# Reading a Helical Interface on a TetR Family Regulator, One Substitution Pair at a Time

The target is a putative TetR family transcriptional regulator from Salinibacter. TetR family proteins typically bind DNA and control gene expression.

Target sequence: MASSPDPSLSRRERERKRRRQAMLDAARAVFAEEGYADATLDEIAERAEFGKGTLYNYFEGGKEELFLAVFDEASQELEGLIRTVFHASPGGRPLRDTVHEFVVRYFEMVRDQQDLFLVLVKEVHTIAFSDETERVEFFEKQQERVLGTLVPVLREAMDQAEIRRLSPTLVANVLFTSLRSMGTHHILEGDHAPTDGPAGAVRPLNNPDRAADALTTILFDGLAVGDASSASA

The binder is a 78-residue minibinder that forms three helices.

Starting binder sequence: SDDDDEEIERRFRELLELLIEVLEAMEDGDKKRARELLEEMIDMREDLVDDVDDDDEEMAEALAVLPIIIETLADMLA

Every structure here is modelled, and every verdict on binding is a prediction computed from the modelled interface, not a measurement.

## The site before any change

The binder lays its first and third helices against the target. On helix 1, Leu16, Ile20, Leu23 and Met26 form a greasy stripe facing target residues such as Leu166, Leu170, Ile218 and Leu223. Glu17 pairs with target Arg164, and Glu27 hydrogen-bonds to the backbone of target Ser167.

On helix 3, Val65 sits among target Met182, Val202, Ala214 and Ile218, with Leu66, Ile68 and Ile69 nearby. Glu61 forms a salt bridge with target Arg210. Further along, Thr72 touches target Thr177 and hydrogen-bonds to Ser178, and Met76 rests on Asn173 and Val174. The site is therefore largely hydrophobic, with charged spots at its edges.

In each round, a pair of substitutions is made in the reference, the best design so far. The starting design is the first reference.

## Round 1: Glu61 to Ile and Val65 to Trp

Predicted affinity is lower than the reference's with this pair on helix 3. Glu61 gives up its salt bridge with target Arg210, and Ile61 rests on Ala201 and Ala214 instead. Trp65 reaches more of the target than valine did, adding Phe107 and Pro204 and a hydrogen bond to the backbone of Ala201. The extra contact does not pay off, perhaps because Arg210 loses its charged partner. The starting design remains the reference.

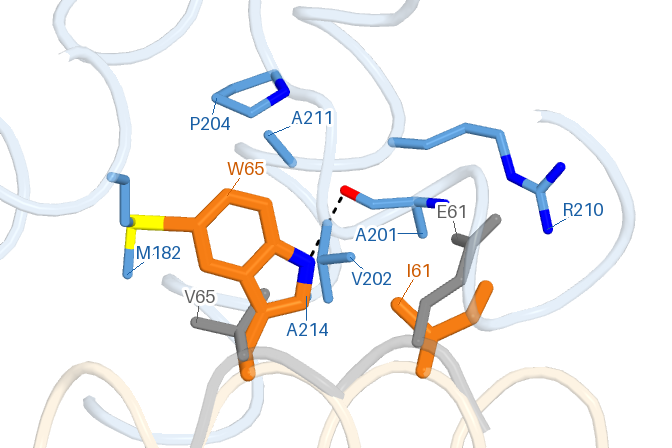
Val65 to Trp and Glu61 to Ile, with the old side chains in gray, the new ones in orange and target residues including Met182, Val202, Arg210 and Ala214 in blue. The close-ups each come from a single predicted structure, whose polar contacts are dashed; the discussion ignores those that don't recur across predictions.

## Round 2: Pro67 to Tyr and Thr72 to Val

This helix 3 pair is predicted to be beneficial. Thr72 touched target Thr177 and hydrogen-bonded to Ser178; Val72 loses that bond but packs against both residues. Neither Pro67 nor Tyr67 holds a steady contact in this comparison. Elsewhere, binder Arg45 gains a hydrogen bond to the backbone of target Pro198. A plausible reason is that valine's greasy surface repays the lost hydrogen bond, though the pair is not separated. Tyr67 and Val72 are carried forward in the new reference.

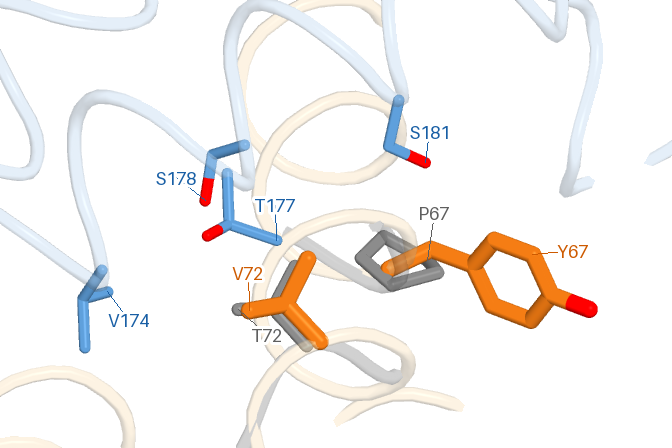
Thr72 to Val and Pro67 to Tyr, near target Val174, Thr177, Ser178 and Ser181.

## Round 3: Glu24 to Tyr and Glu57 to Thr

Another predicted gain over the reference comes from this pair, which spans helices 1 and 3. Glu24 only grazed target Leu166, whereas Tyr24 packs firmly against it. Glu57 had a salt bridge with target Arg210, and Thr57 keeps little more than a passing touch. The larger aromatic ring probably suits Leu166 better than a charged side chain, while Glu61 still pairs with Arg210. Tyr24 and Thr57 join Tyr67 and Val72 in the reference.

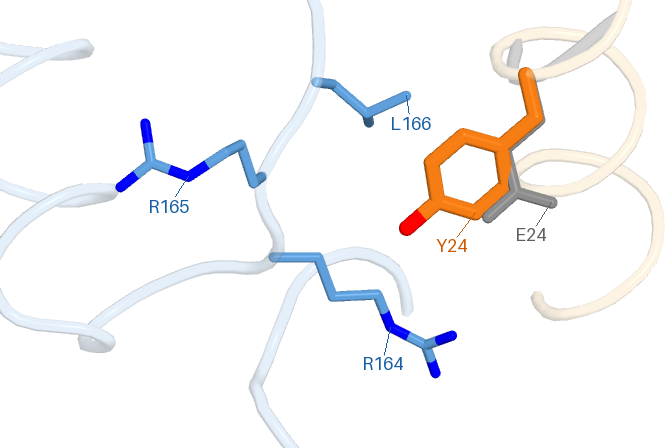
Glu24 to Tyr, beside target Arg164, Arg165 and Leu166.

## Round 4: Leu16 to Tyr and Leu23 to Ile

On helix 1, these two substitutions are together predicted to be deleterious. Leu16 packed on target Ile218, Asp221 and Gly222; Tyr16 keeps the first two and loses the glycine. Ile23 holds the same partners as Leu23, namely Leu166 and Leu170. Across the interface, Val65 lets go of Met182 and Ala214. The altered side-chain shapes may disturb the packing, but the contacts do not show which one matters more. The reference is unchanged.

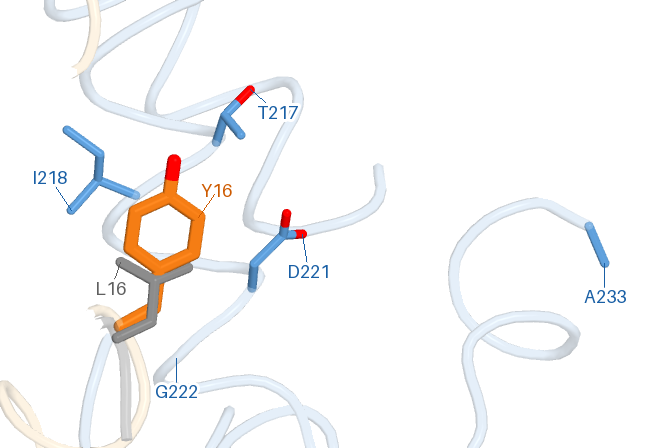
Leu16 to Tyr, with target Thr217, Ile218, Asp221, Gly222 and Ala233.

## Round 5: Leu23 to Ser and Ala64 to Val

A large predicted loss follows this pair. In the reference, Leu23 packs on target Leu166 and Leu170, while Ala64 lies against Ala199, Ala201 and Val202. The variant's placement on the target is too uncertain for its new contacts to be read. Serine is small and polar, so it is likely a poor substitute for leucine beside two target leucines; the part played by Val64 stays open. The reference is kept.

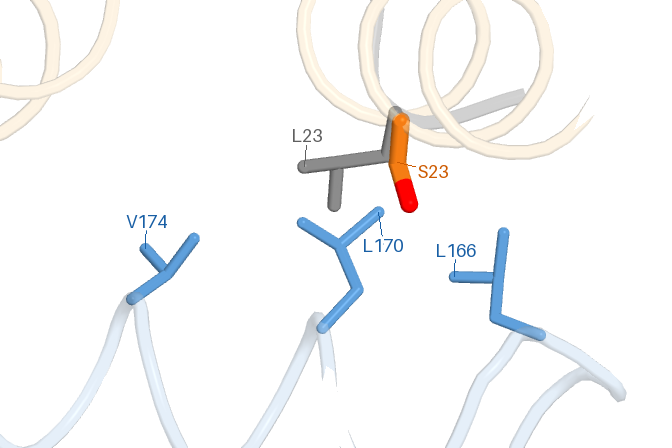
Leu23 to Ser, with the variant laid onto the earlier design's pose, near target Leu166, Leu170 and Val174.

## Round 6: Glu9 to Ile and Glu61 to Tyr

The model gives this pair lower predicted affinity than the reference. Position 9 has no steady target contact before or after. Tyr61 touches Ala201, Val202, Arg210, Ala211 and Ala214, a wider set than Glu61 had, but the salt bridge with Arg210 is gone. As with Ile61, losing the charge pairing is a likely cost that added contact does not cover. The reference stands.

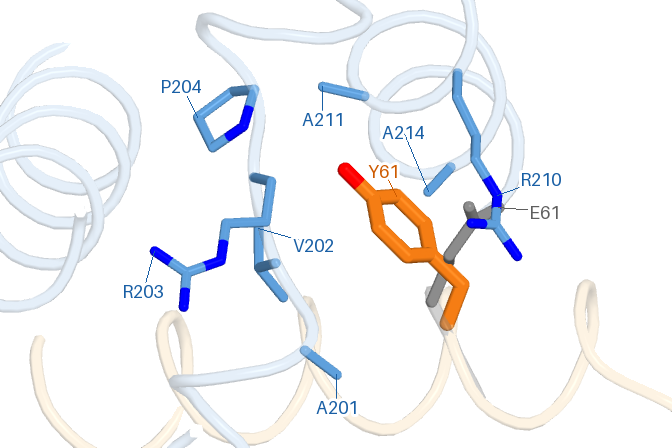
Glu61 to Tyr, among target residues including Ala201, Val202, Arg210 and Ala214.

## Round 7: Leu16 to Pro and Glu61 to Asp

Together these substitutions are predicted to be neutral. Asp61 preserves the salt bridge with target Arg210 and also packs on Val202. Pro16 retains Ile218 and Asp221 but not Gly222, while neighboring Phe12 picks up Thr217 and Ile218. Keeping the negative charge at position 61 may help hold affinity level. Proline often disrupts helices, and the contacts do not explain why it appears tolerated here. With no gain, the reference stays.

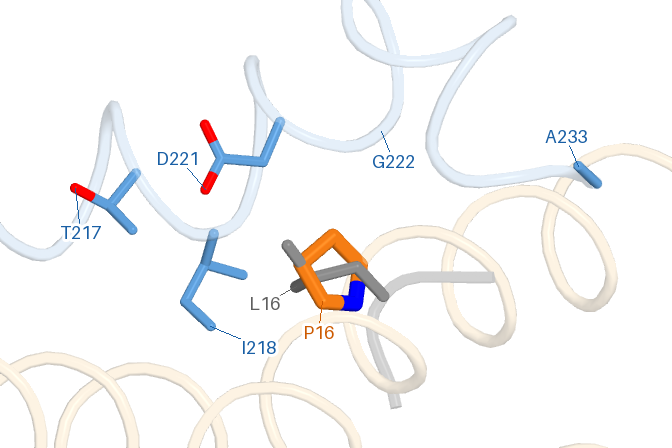
Leu16 to Pro, beside target Thr217, Ile218, Asp221, Gly222 and Ala233.

## Round 8: Asp3 to Glu and Glu9 to Gln

Predicted affinity is essentially unchanged by this pair near the start of helix 1. Neither position has a steady target contact in either design. Asp3 to Glu preserves charge, and Glu9 to Gln removes it. Their distance from the working interface is the likely reason so little happens. The reference is not replaced.

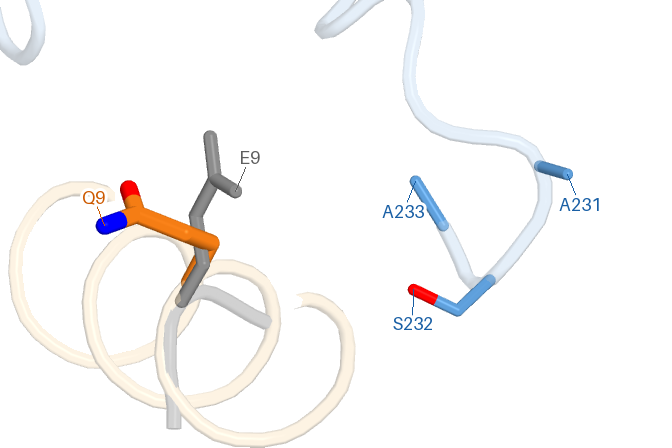
Glu9 to Gln, with target Ala231, Ser232 and Ala233.

## Round 9: Leu23 to Thr and Val65 to Leu

This pair is predicted to be strongly deleterious. It alters two hydrophobic positions at once: Leu23, against target Leu166 and Leu170, and Val65, among Met182, Val202, Ala214, Leu215 and Ile218. The modelled placement is again unreliable, so no new contacts can be trusted. Threonine is smaller and more polar than leucine, which probably weakens the helix 1 side, but the two effects cannot be divided here. The reference remains in place.

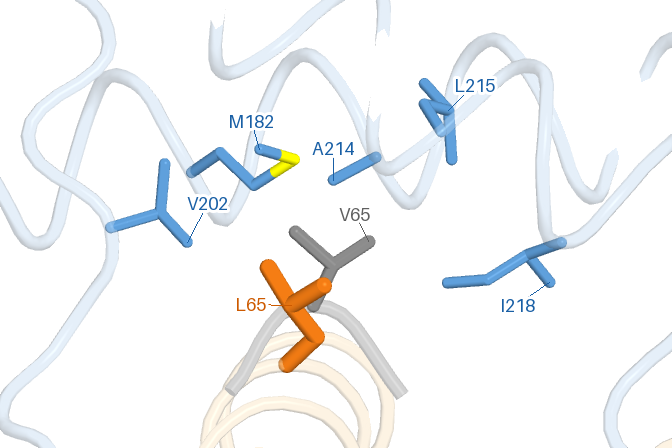
Val65 to Leu, near target Met182, Val202, Ala214, Leu215 and Ile218.

## Round 10: Ile20 to Val and Ala64 to Lys

A neutral prediction comes back for this pair. Val20 keeps target Arg164 but loses Gly222 and Leu223. Lys64 trades Ala199, Ala201 and Val202 for Pro198 and Gly200, plus a hydrogen bond to the backbone of Thr195. Binder Val49 and Val52 also gain contacts around Pro198, while Glu61 loses its salt bridge. New contacts may be offsetting lost ones. The reference is retained.

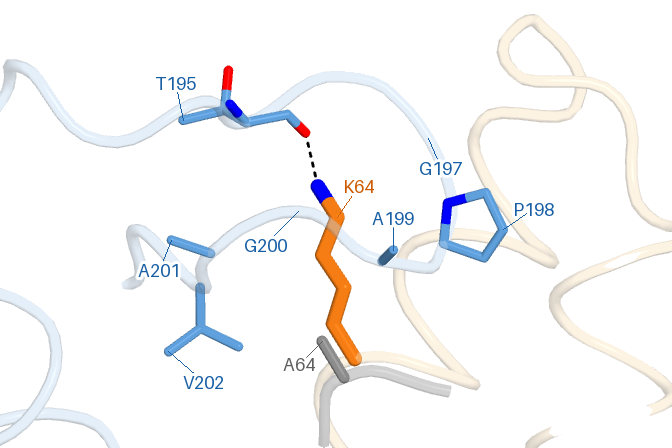
Ala64 to Lys, around target Thr195, Pro198, Ala199, Gly200 and Val202.

## Round 11: Glu9 to Gln and Val65 to Leu

Against the reference, this combination carries a predicted loss. Gln9 still has no steady contact, and it also featured in a neutral pair in Round 8, so Leu65 is the more likely source. Leu65 keeps Met182, Val202, Ala214 and Leu215 but drops Ile218. The longer side chain perhaps fits this crowded spot less well than valine. Val65 stays in the reference.

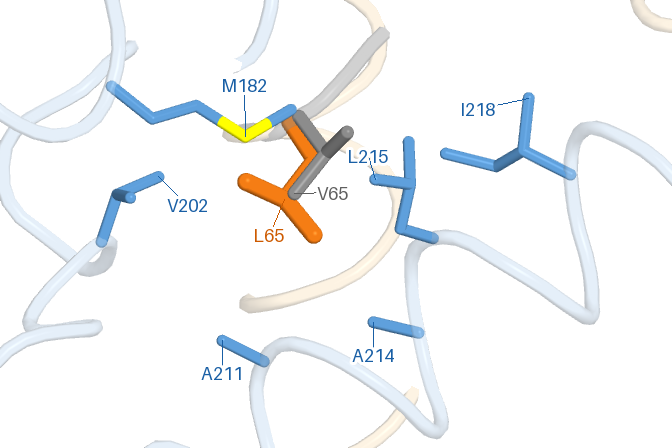
Val65 to Leu, with target Met182, Val202, Ala211, Ala214, Leu215 and Ile218.

## Round 12: Leu19 to Glu and Ile20 to Leu

Predicted affinity falls sharply with these adjacent helix 1 substitutions. Leu19 only brushed target Ile218, and Glu19 does much the same to Ile218 and Leu219. Leu20 holds Arg164 but loses Gly222 and Leu223. A negative charge beside hydrophobic target residues is a plausible burden, though Leu20 may share the blame. The reference is unaltered.

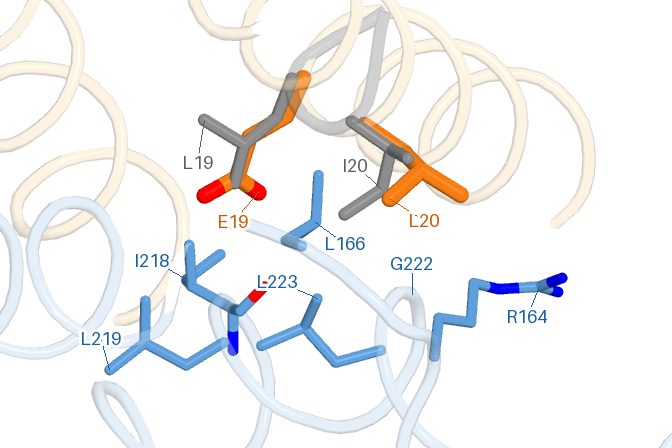
Ile20 to Leu and Leu19 to Glu, near target Arg164, Ile218, Leu219, Gly222 and Leu223.

## Round 13: Glu61 to Leu and Ile69 to Gln

For this helix 3 pair the model predicts a large loss. Leu61 packs on Val202, Arg210 and Ala214 but cannot keep the salt bridge with Arg210. Ile69 packed on Ile218, whereas Gln69 makes only faint contacts there and with its neighbors. Losing a charge pair and placing a polar group against a greasy surface are both likely costs, in unknown proportion. The reference holds.

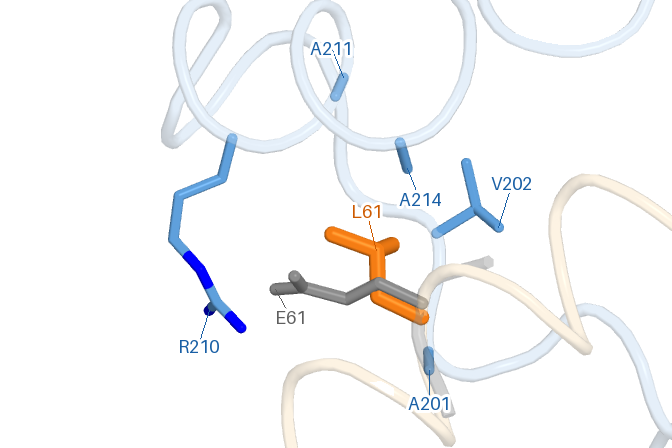
Glu61 to Leu, beside target Ala201, Val202, Arg210, Ala211 and Ala214.

## Round 14: Arg13 to Gln and Glu71 to Pro

The pair is predicted to be highly deleterious. Arg13 has no steady target contact in the reference, while Glu71 hydrogen-bonds to target His185. The variant cannot be placed reliably, so its contacts are not informative. Proline lacks the side-chain group needed for that hydrogen bond and tends to disrupt helices, making it the likelier problem. The reference carries on.

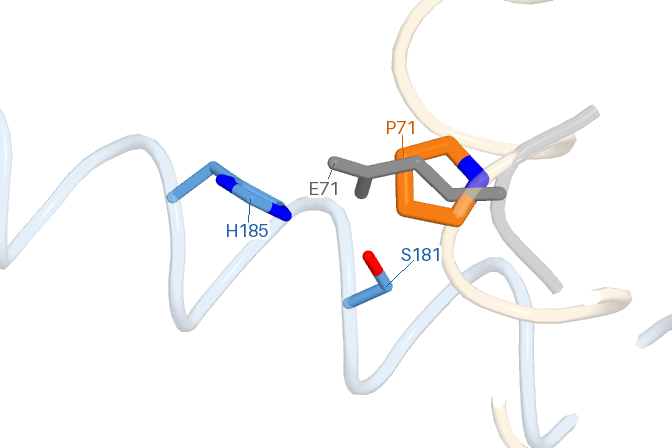
Glu71 to Pro, near target Ser181 and His185.

## Round 15: Ala64 to Glu and Val65 to Ile

These neighboring substitutions bring a predicted loss in affinity. Ala64 packed on Ala199, Ala201 and Val202; Glu64 merely skims that loop. Ile65 touches the same target residues as Val65. A charged side chain in place of a small, nonpolar one may be unfavorable here, but Ile65 is not cleared by its unchanged contacts. The reference does not change.

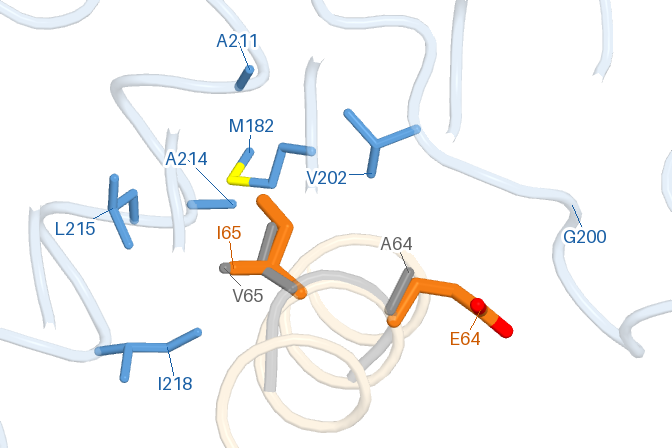
Val65 to Ile and Ala64 to Glu, around target Met182, Gly200, Val202, Ala214 and Ile218.

## The design that emerges

The overall best is the reference set in Round 3, carrying Tyr24, Thr57, Tyr67 and Val72. Its predicted affinity is much higher than the starting design's, and its modelled interface is confident. In this model, Tyr67 packs on target Pro198.

Final binder sequence: SDDDDEEIERRFRELLELLIEVLYAMEDGDKKRARELLEEMIDMREDLVDDVDDDDTEMAEALAVLYIIIEVLADMLA

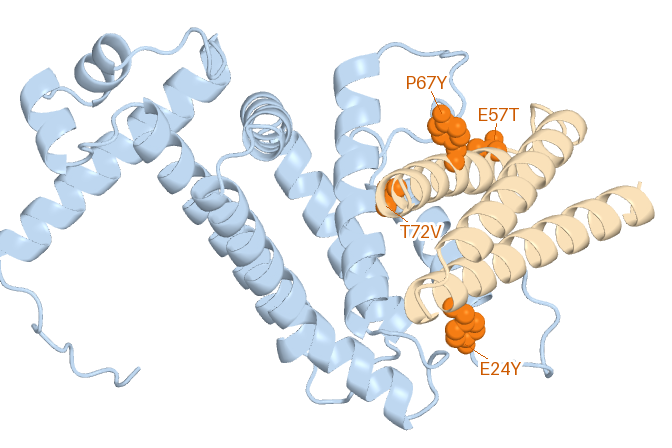
The whole final complex, with the target in pale blue, the binder in pale orange and the side chains that differ from the start as orange spheres.

## What this target wants from a binder

The predictions favor a hydrophobic helix 1 face. Leucine at 23 suits target Leu166 and Leu170: pairs containing serine or threonine there fare far worse, and one with isoleucine also loses. Tyr24 appears to extend this patch. Leu16 and Ile20 belong to the same face, but pairs with Pro16 or Val20 are neutral, so their demands look less strict. A negative charge at position 19 is best avoided, with the caveat that it was tried only alongside Leu20.

On helix 3, valine is the favored choice at 65; every pair with tryptophan, leucine or isoleucine there loses. Position 61 favors an acidic side chain facing target Arg210: aspartate is tolerated in its pair, while pairs with isoleucine, tyrosine or leucine lose. Ala64 suits its loop, although lysine is tolerated in one pair. Val72 fits beside Thr177, Ile69 should probably stay greasy, and Glu71 is better not replaced by proline.

The broader lesson is that more contact is not automatically better. The predictions favor side chains matched to their surroundings: greasy against greasy, acidic against arginine, and compact where space seems limited. Since most substitutions were tested in pairs, these remain working preferences, and whether the design truly binds is unknown.